# Reading substitutions in a minibinder against an acyl-CoA synthetase

The target is an acyl-CoA synthetase from a Rhodospirillaceae bacterium, possibly a single domain of it: MATIGELAKLVRSKNAGPFVMTIDIMFADQETYDTVKSSGILNRQMVSNIYNMSENQVQFFEVDNCYAFKISIPRPNFQGDIKDSDSHAGQQYAPFIEIEVPGT

The starting design is a helical minibinder of 82 residues: SRRRRLVVIAAQVLLRQVDPSEIGAFNRAIRVLKRALEAQTPEEVVRRAVDEFAAAVGMSDEERERTFREIMRQFREAEAAQ

The two are predicted to dock like this:
């Protein structure tokens, strides 16, 4: 089985204001995107489990017109200002990289 | 198709600039881009879509130009790969 990290054109996270973090997962072509979407492996519940939060805190968008998933969650609340969270928020996508996609 | 490829590239670049409250502006910009591709050059259409998005979300002039250039860069690379 292939992983999200192997299939995606881009997997990135960033801050969206002081209290929200977003993750983008983008694919270069429709076939790969449709395979991942139809597998059901990416969904709100999976995201909520990764970050130990309620599904109600997760926004999950399937952006079919550009082969992308956009995910929004509250920023993890810890060691905030002494560490540049923008830099480290850029690596919060790591749990998604190793997810294996059924049917691949 | 060349037109579909441009739409996808532009949408992906714009989507990275979107926070959750701005999804509406993103969707409007993509609709503008799709409609205009029938009658205008890729550069003109992308400029219109980026300007529409930038006005809706309050993007700086520098960010607007950077976004336009990145869309066109990715599009030209995709064209050259064929």
């Amino acid at each position: 089985m292939a992983t999200i990290g192997e299939l995606a054109k881009l997997v990135r996270s960033k801050n969206a204001g002081p209290f929200v973090m977003t993750i983008d997962i983008m694919f270069a072509d429709q076939e790969t995107y449709d395979t991942v979407k139809s597998s059901g492996i990416l969904n709100r519940q999976m995201v909520s489990n990764i970050y130990n939060m309620s599904e109600n805190q997760v926004q999950f968008f399937e952006v079919d017109n550009c082969y992308a998933f956009k995910i929004s969650i509250p920023r993890p609340n810890f060691q905030g200002d002494i560490k540049d969270s923008d830099s480290h928020a850029g690596q919060q996508y790591a749990p998604f990289i190793e997810i294996e996609v059924p049917g691949t | 198709s060349r037109r579909r490829r441009l739409v996808v590239i532009a949408a992906q670049v714009l989507l990275r600039q979107v926070d959750p409250s701005e999804i509406g502006a993103f969707n409007r910009a993509i609709r503008v881009l799709k409609r205009a591709l029938e009658a205008q050059t890729p550069e003109e259409v992308v400029r219109r879509a980026v300007d529409e998005f930038a006005a809706a979300v309050g993007m700086s002039d520098e960010e607007r130009e950077r976004t336009f250039r990145e869309i066109m860069r990715q599009f030209r690379e995709a064209e050259a790969a064929q």

The site lies mostly on the target's strands, where nonpolar M26, F61 and V63 sit among charged K9, K14, D24 and K70. Target loop residues N65 and C66 lead into Y67. The binder meets this surface mainly with helix 1, the following loop and helix 2.

Nothing here is measured in an experiment: a model predicts every structure and every effect on binding. Each step makes substitutions in the binder and is compared with the running best, initially the starting design.

## Step 1: Q12R and R16L

What happens when helix 1 takes Q12R and R16L together?

Prediction: The pair impairs binding, so the starting design stays.

Binder Q12 hydrogen-bonds to target K9 and the backbone of F27 and C66, while binder R16 rests against target L10 and M26. The variant cannot be placed reliably, and this step alone cannot apportion the blame.

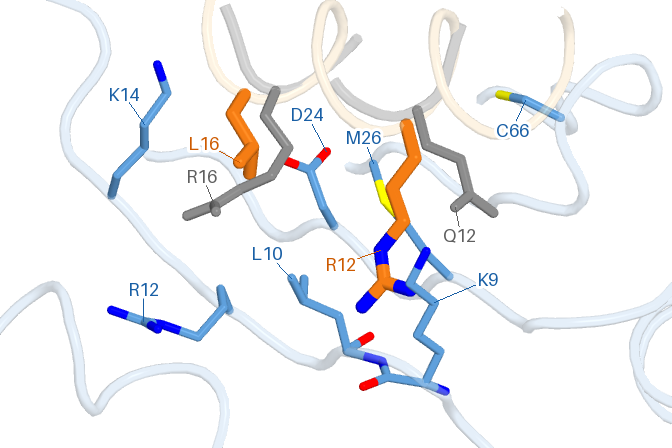
Q12R and R16L are overlaid on the earlier pose, with old side chains gray, new ones orange, and target residues, including K9, R12 and M26, blue. In every panel, a dashed line is a polar contact in that particular model; some don't hold up in repeat predictions, and the text doesn't count them.

## Step 2: R16L

How does R16L fare by itself?

Prediction: Computed affinity is higher, and this becomes the running best.

The binder's arginine sits close to target R12, a like charge. Leucine keeps the contacts with target L10 and M26 and the backbone hydrogen bond to K14, and adds packing against D24. Relief of charge repulsion is a likely reason for the gain. The comparison also implicates Q12R in step 1.

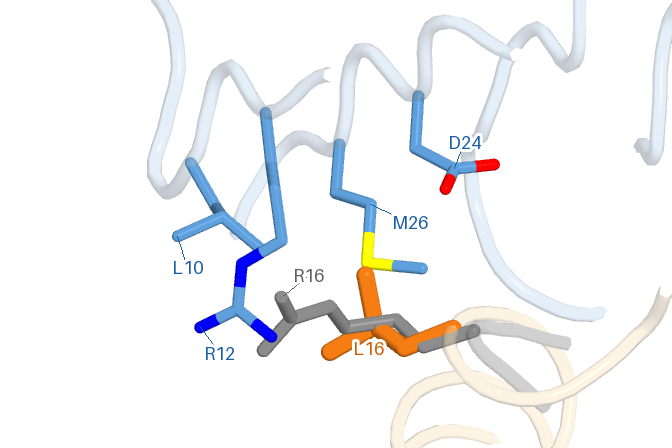
R16L is shown beside target L10, R12, D24 and M26.

## Step 3: P20A, V45A and R73E

What follows from P20A in the loop, V45A in helix 3 and R73E in helix 4?

Prediction: The combination is severely damaging and is dropped.

Binder P20 touches target T22, whereas V45 and R73 have no consistent contact with the target. No dependable binding arrangement emerges for the variant. The helix substitutions might disturb the binder's fold or charge balance, but the contacts do not identify a cause.

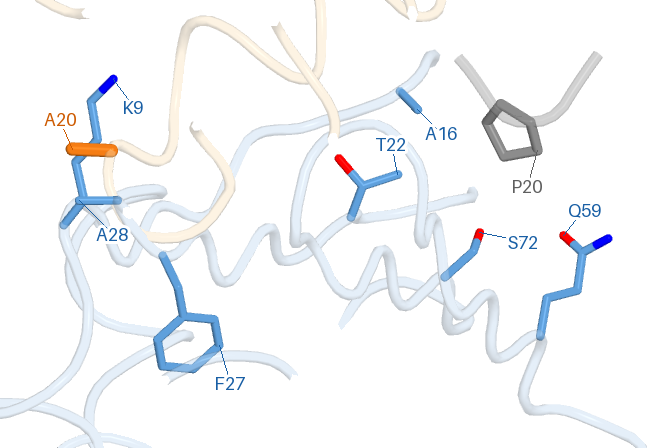
P20A is overlaid on the earlier pose, with target residues including A16, T22 and Q59.

## Step 4: L15K and V18D

How does the binder respond to two new charges, L15K in helix 1 and V18D in the loop?

Prediction: Expected affinity is far lower, and neither is kept.

Binder L15 lies against target M26, V63 and K70, and both L15 and V18 hydrogen-bond to that lysine through their backbones. The variant's placement is uncertain. Burying a charge means stripping away water, a cost either substitution could incur.

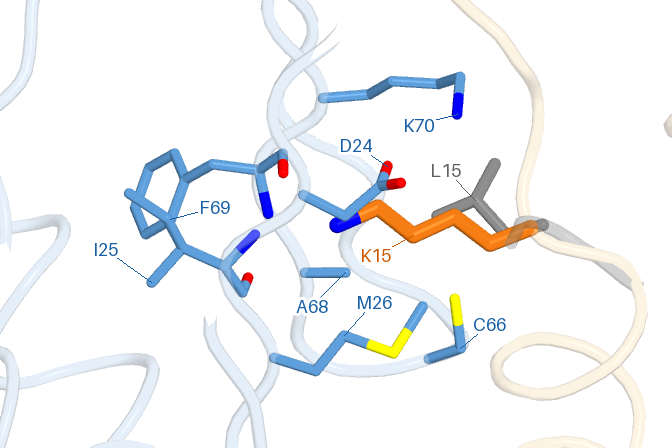
L15K is overlaid on the earlier pose near target D24, M26 and K70.

## Step 5: L15R

What does L15R do as a single substitution?

Prediction: It greatly impairs binding, so leucine stays.

Again the model finds no convincing complex, and this time binder position 15 alone is responsible. The nonpolar patch around target M26 and V63 probably suits leucine much better than a long, charged side chain, especially with positive K70 alongside.

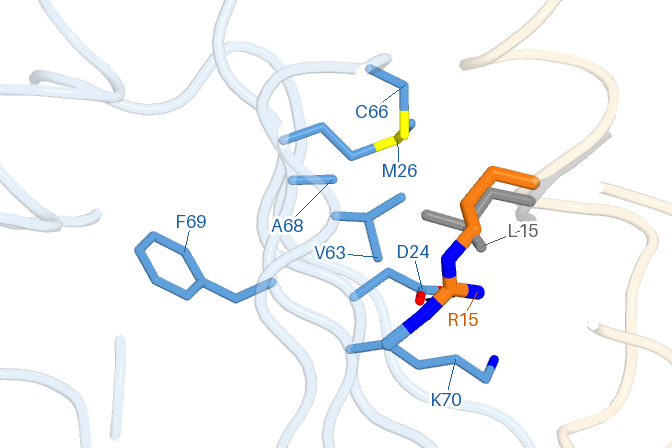
L15R appears with target residues including M26, V63 and K70.

## Step 6: V18A and P20A

What if the loop receives two alanines, V18A and P20A?

Prediction: The pair is advantageous, and both join R16L in the running best.

Binder A18 gives up valine's packing against target K70 but keeps the backbone hydrogen bond. Binder position 20 trades target T22 for the aromatic F61. Smaller residues may let the loop settle more comfortably, though neither earns separate credit. P20A is evidently acceptable in this setting, despite step 3.

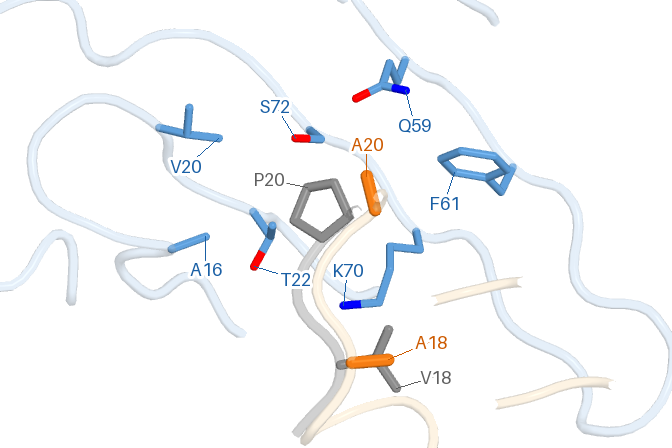
V18A and P20A are drawn with target residues including T22, F61 and K70.

## Step 7: A11L, L15F and D19I

What comes of A11L and L15F in helix 1, with D19I in the loop?

Prediction: Binding is strongly impaired, and the running best stands.

Beforehand, binder A11 and L15 both meet target C66, and binder D19 touches target A16. The variant has no trustworthy placement. Enlarging two residues a helical turn apart could crowd the interface, although the loop substitution may also contribute.

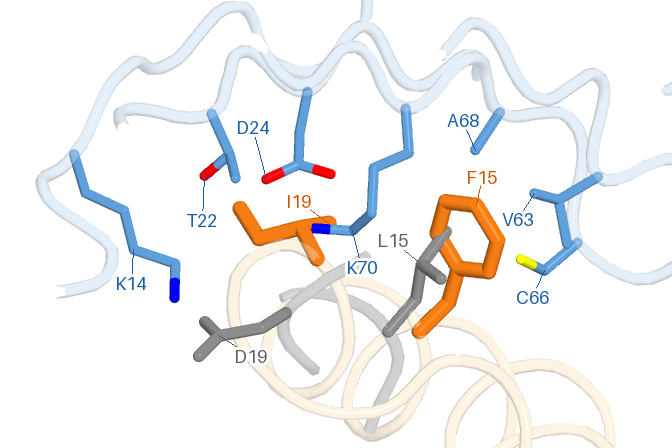
L15F and D19I are overlaid on the earlier pose near target K14, V63, C66 and K70.

## Step 8: A11P

How does helix 1 take A11P?

Prediction: Modelled affinity is much lower, so alanine remains.

Alanine sits against target C66, whereas proline only grazes it, and the binder shifts on the target. Proline lacks the backbone amide hydrogen that a helix uses for bonding, so distortion of helix 1 is a plausible explanation.

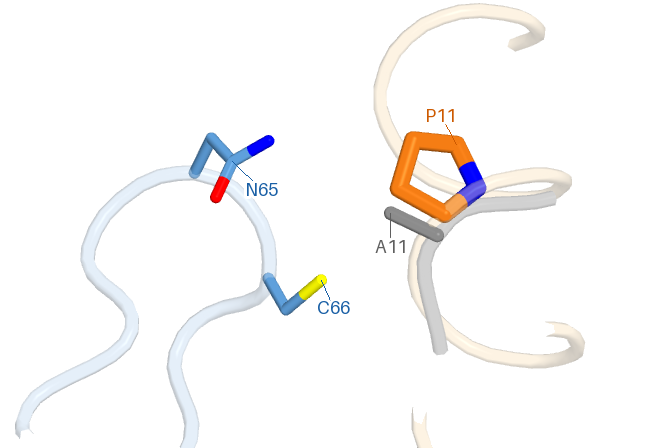
A11P is shown next to target N65 and C66.

## Step 9: A55E

What is the effect of A55E in helix 3?

Prediction: It improves binding and is carried forward.

Neither side chain makes a lasting contact with the target. Elsewhere, binder L16 gains a backbone hydrogen bond to target R12, and binder F26 reaches target C66. Binder A11 and L15 lose their packing against target C66 and M26, respectively. An added negative charge might complement this lysine-rich site from a distance, but the contacts offer no clear explanation.

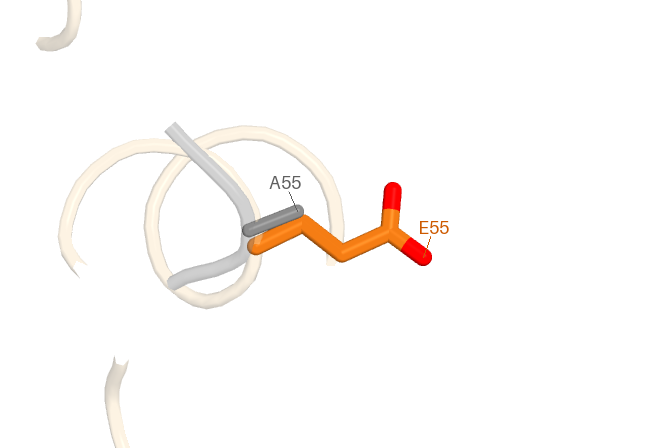
A55E is shown with no target residue near enough to draw.

## Step 10: I23M

What happens with I23M, a nonpolar exchange in helix 2?

Prediction: The substitution is highly damaging, and isoleucine is retained.

Both side chains touch target F61 and K70, while the contact changes of step 9 reverse. Branched isoleucine may fit more firmly than flexible methionine, but the contacts do not account for so large a loss.

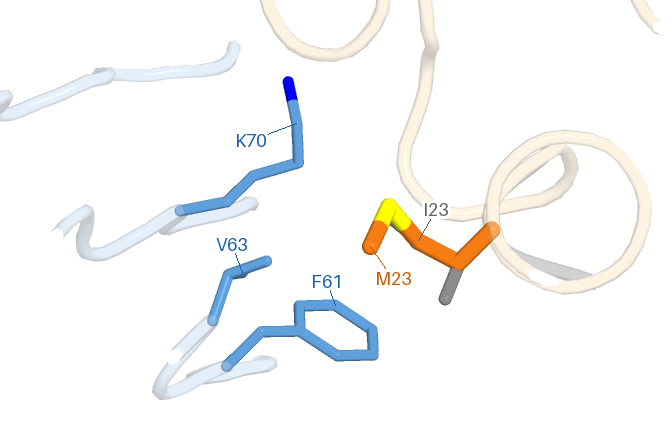
I23M appears beside target F61, V63 and K70.

## Step 11: A11S, D19H and I23L

How do A11S, D19H and I23L, spanning helix 1 to helix 2, fare together?

Prediction: Computed affinity is far lower, and all three are discarded.

Binder S11 packs against target C66, H19 still meets target A16, and L23 keeps target F61 and K70. These similar contacts leave the loss unexplained. With step 10, it suggests sensitivity to shape at binder position 23, although I23L is not isolated.

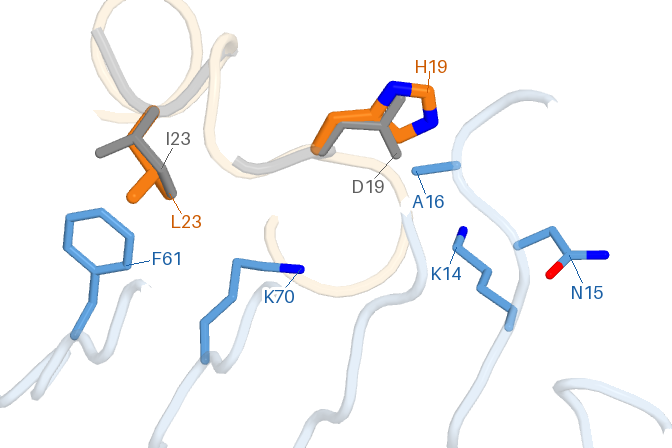
I23L and D19H are drawn with target residues including A16, F61 and K70.

## Step 12: Q12W

What does Q12W bring to helix 1?

Prediction: It impairs binding, so glutamine stays.

Tryptophan lies against target K9, M26, A28 and C66 and retains the hydrogen bond to the C66 backbone. It loses glutamine's bonds to target K9 and the F27 backbone. Glutamine's amide can both donate and accept hydrogen bonds, and broader packing apparently cannot replace that.

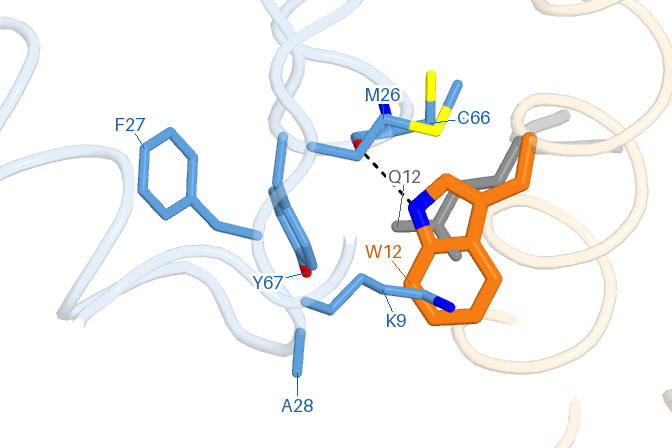
Q12W is shown with target residues including K9, F27, A28 and C66.

## Step 13: V8I and K34Y

Where do V8I in helix 1 and K34Y in helix 2 leave the design?

Prediction: They are tolerated, with essentially no change, and the running best is kept.

Binder I8 touches target Y67 just as valine does. Binder Y34 replaces lysine's hydrogen bond to target N65 with packing. Both positions may allow some latitude, unless opposing effects cancel.

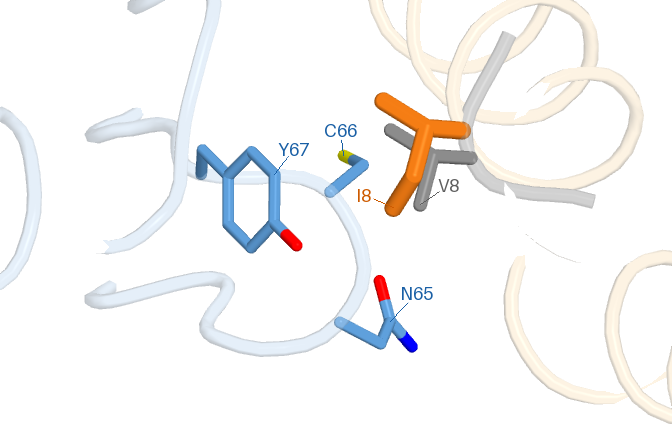
V8I appears near target N65, C66 and Y67.

## Step 14: L16K and F26V

What results from L16K in helix 1 plus F26V in helix 2?

Prediction: Expected affinity is lower, and the pair is set aside.

Binder K16 keeps target L10 and the backbone bond to K14 but loses contact with target R12, D24 and M26. Binder V26 loses phenylalanine's packing against target V63 and scarcely reaches C66. Restored positive charge, reduced nonpolar contact or both could be responsible.

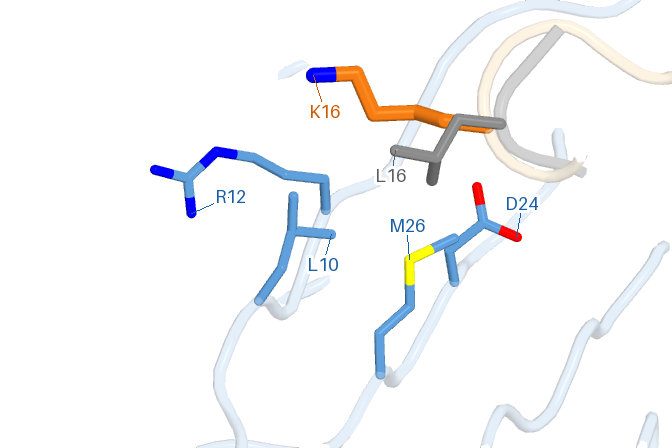
L16K is drawn beside target L10, R12, D24 and M26.

## Step 15: L15F

How does L15F behave alone?

Prediction: It is damaging, so leucine is retained.

Phenylalanine keeps leucine's partners and adds target D24, M26, A68 and F69. Touching more residues need not mean fitting better, and the rigid ring may be too bulky here. The penalty is milder than for L15R, consistent with a preference for nonpolar chemistry.

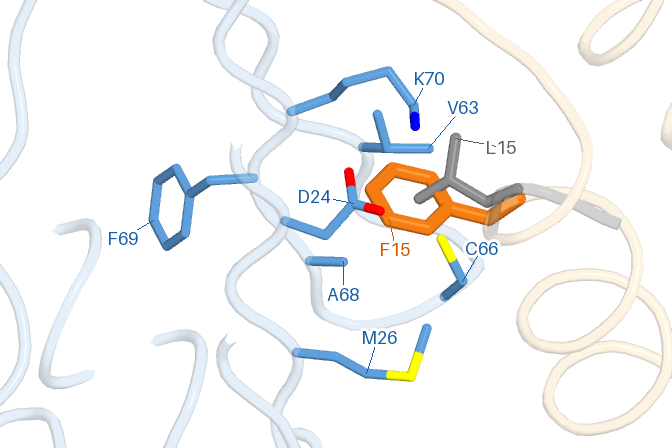
L15F is shown among target residues including M26, V63, A68 and K70.

## Step 16: V8Y and I30S

What if V8Y in helix 1 accompanies I30S in helix 2?

Prediction: Together they severely impair binding, and neither is adopted.

Binder Y8 keeps target Y67, adds A28 and hydrogen-bonds to the F27 backbone. Binder S30 bonds to target N65, which isoleucine only brushes. New hydrogen bonds may fail to repay the cost of displacing water, but the contacts do not reveal which substitution hurts.

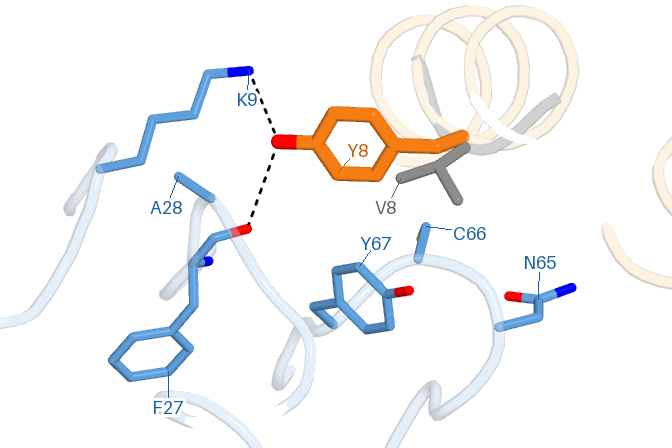
V8Y appears with target residues including F27, A28 and Y67.

## Step 17: A11E, A20S and K34R

What is the outcome of A11E in helix 1, A20S in the loop and K34R in helix 2?

Prediction: Modelled affinity is much lower, leaving the running best unchanged.

Beforehand, binder A11 lightly touches target N65 and C66, A20 meets target F61, and K34 bonds to target N65. The variant cannot be positioned with confidence. Polar replacements for the alanines could be poorly accommodated, though no single cause is established.

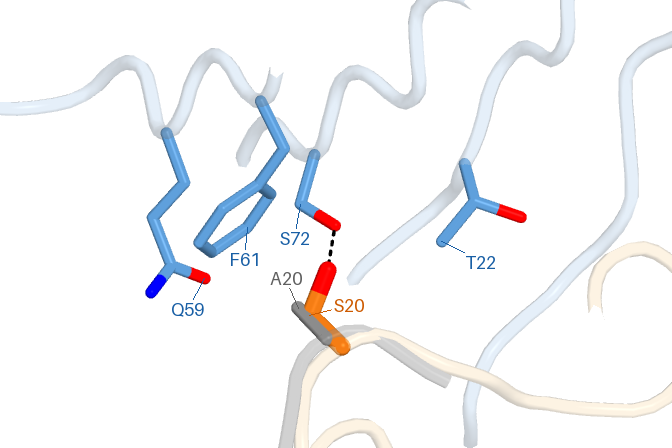
A20S is drawn near target T22, Q59, F61 and S72.

## Step 18: A18L

How does the loop respond to A18L?

Prediction: The substitution is strongly damaging, and alanine stays.

The backbone hydrogen bond to target K70 persists, and leucine adds no packing of its own. Its bulk may strain the loop, which would fit step 6, although the contacts do not show this directly.

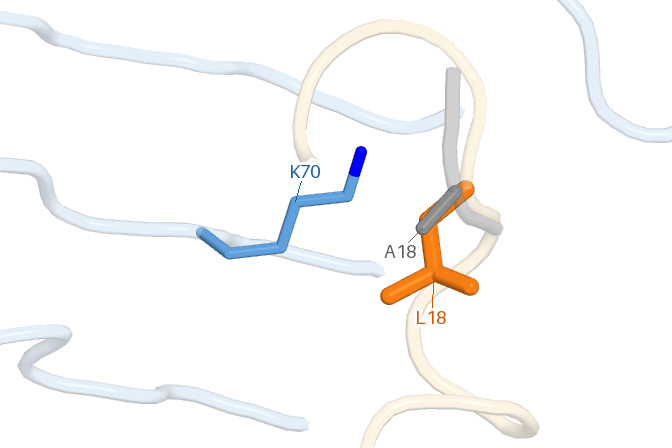
A18L is shown beside target K70.

## Step 19: R4I, L16G and I30E

What do R4I and L16G in helix 1 do alongside I30E in helix 2?

Prediction: They improve binding, and all three enter the running best.

Binder I4 loses arginine's hydrogen bond to target Y67. Binder G16 gives up leucine's packing and the bond to target R12 but keeps its backbone bond to target K14. Binder E30 makes fuller contact with target N65. Elsewhere, binder V8 and A11 gain target C66, and L15 regains target M26. A more negative binder may suit this site, but no substitution can be credited individually.

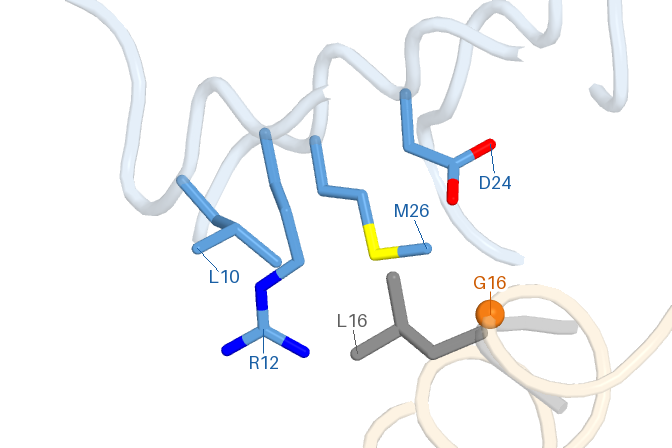
L16G appears with target L10, R12, D24 and M26.

## The overall best design

The design from step 19 differs from the start by R4I, R16G, V18A, P20A, I30E and A55E, and its predicted affinity is far higher.

Its sequence is: SRRIRLVVIAAQVLLGQADASEIGAFNRAERVLKRALEAQTPEEVVRRAVDEFAEAVGMSDEERERTFREIMRQFREAEAAQ

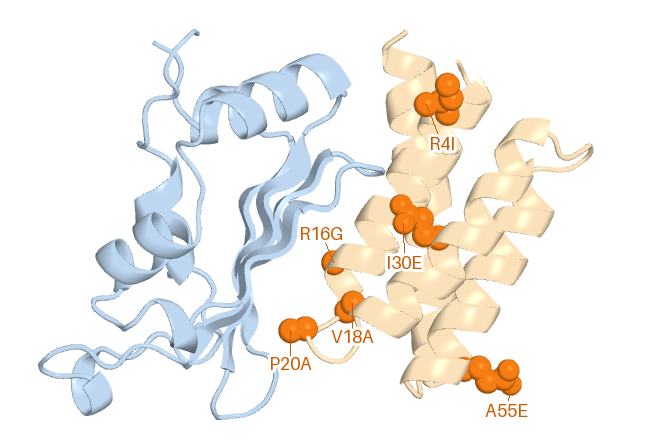
The final complex has the target in pale blue, the binder in pale orange and side chains that differ from the start as orange spheres.

## What this target wants from a binder

The predictions favor an interface built around binder Q12 and L15. Glutamine supplies hydrogen bonds to target K9 and nearby backbone, while leucine covers target M26, V63 and C66. In helix 2, they favor isoleucine at 23 against target F61 and, less certainly, phenylalanine at 26 against target V63.

Small residues are favored at binder positions 11, 18 and 20. Positions 16 and 18 bond to target K14 and K70 through the backbone and appear to need little side chain. Acidic residues at binder positions 30 and 55 accompany predicted gains, though only A55E is isolated.

The predictions argue against positive charge at binder positions 12, 15 and 16, large rings at 12 and 15, proline at 11, leucine at 18 and methionine at 23. Extra contacts alone are a poor guide to predicted affinity.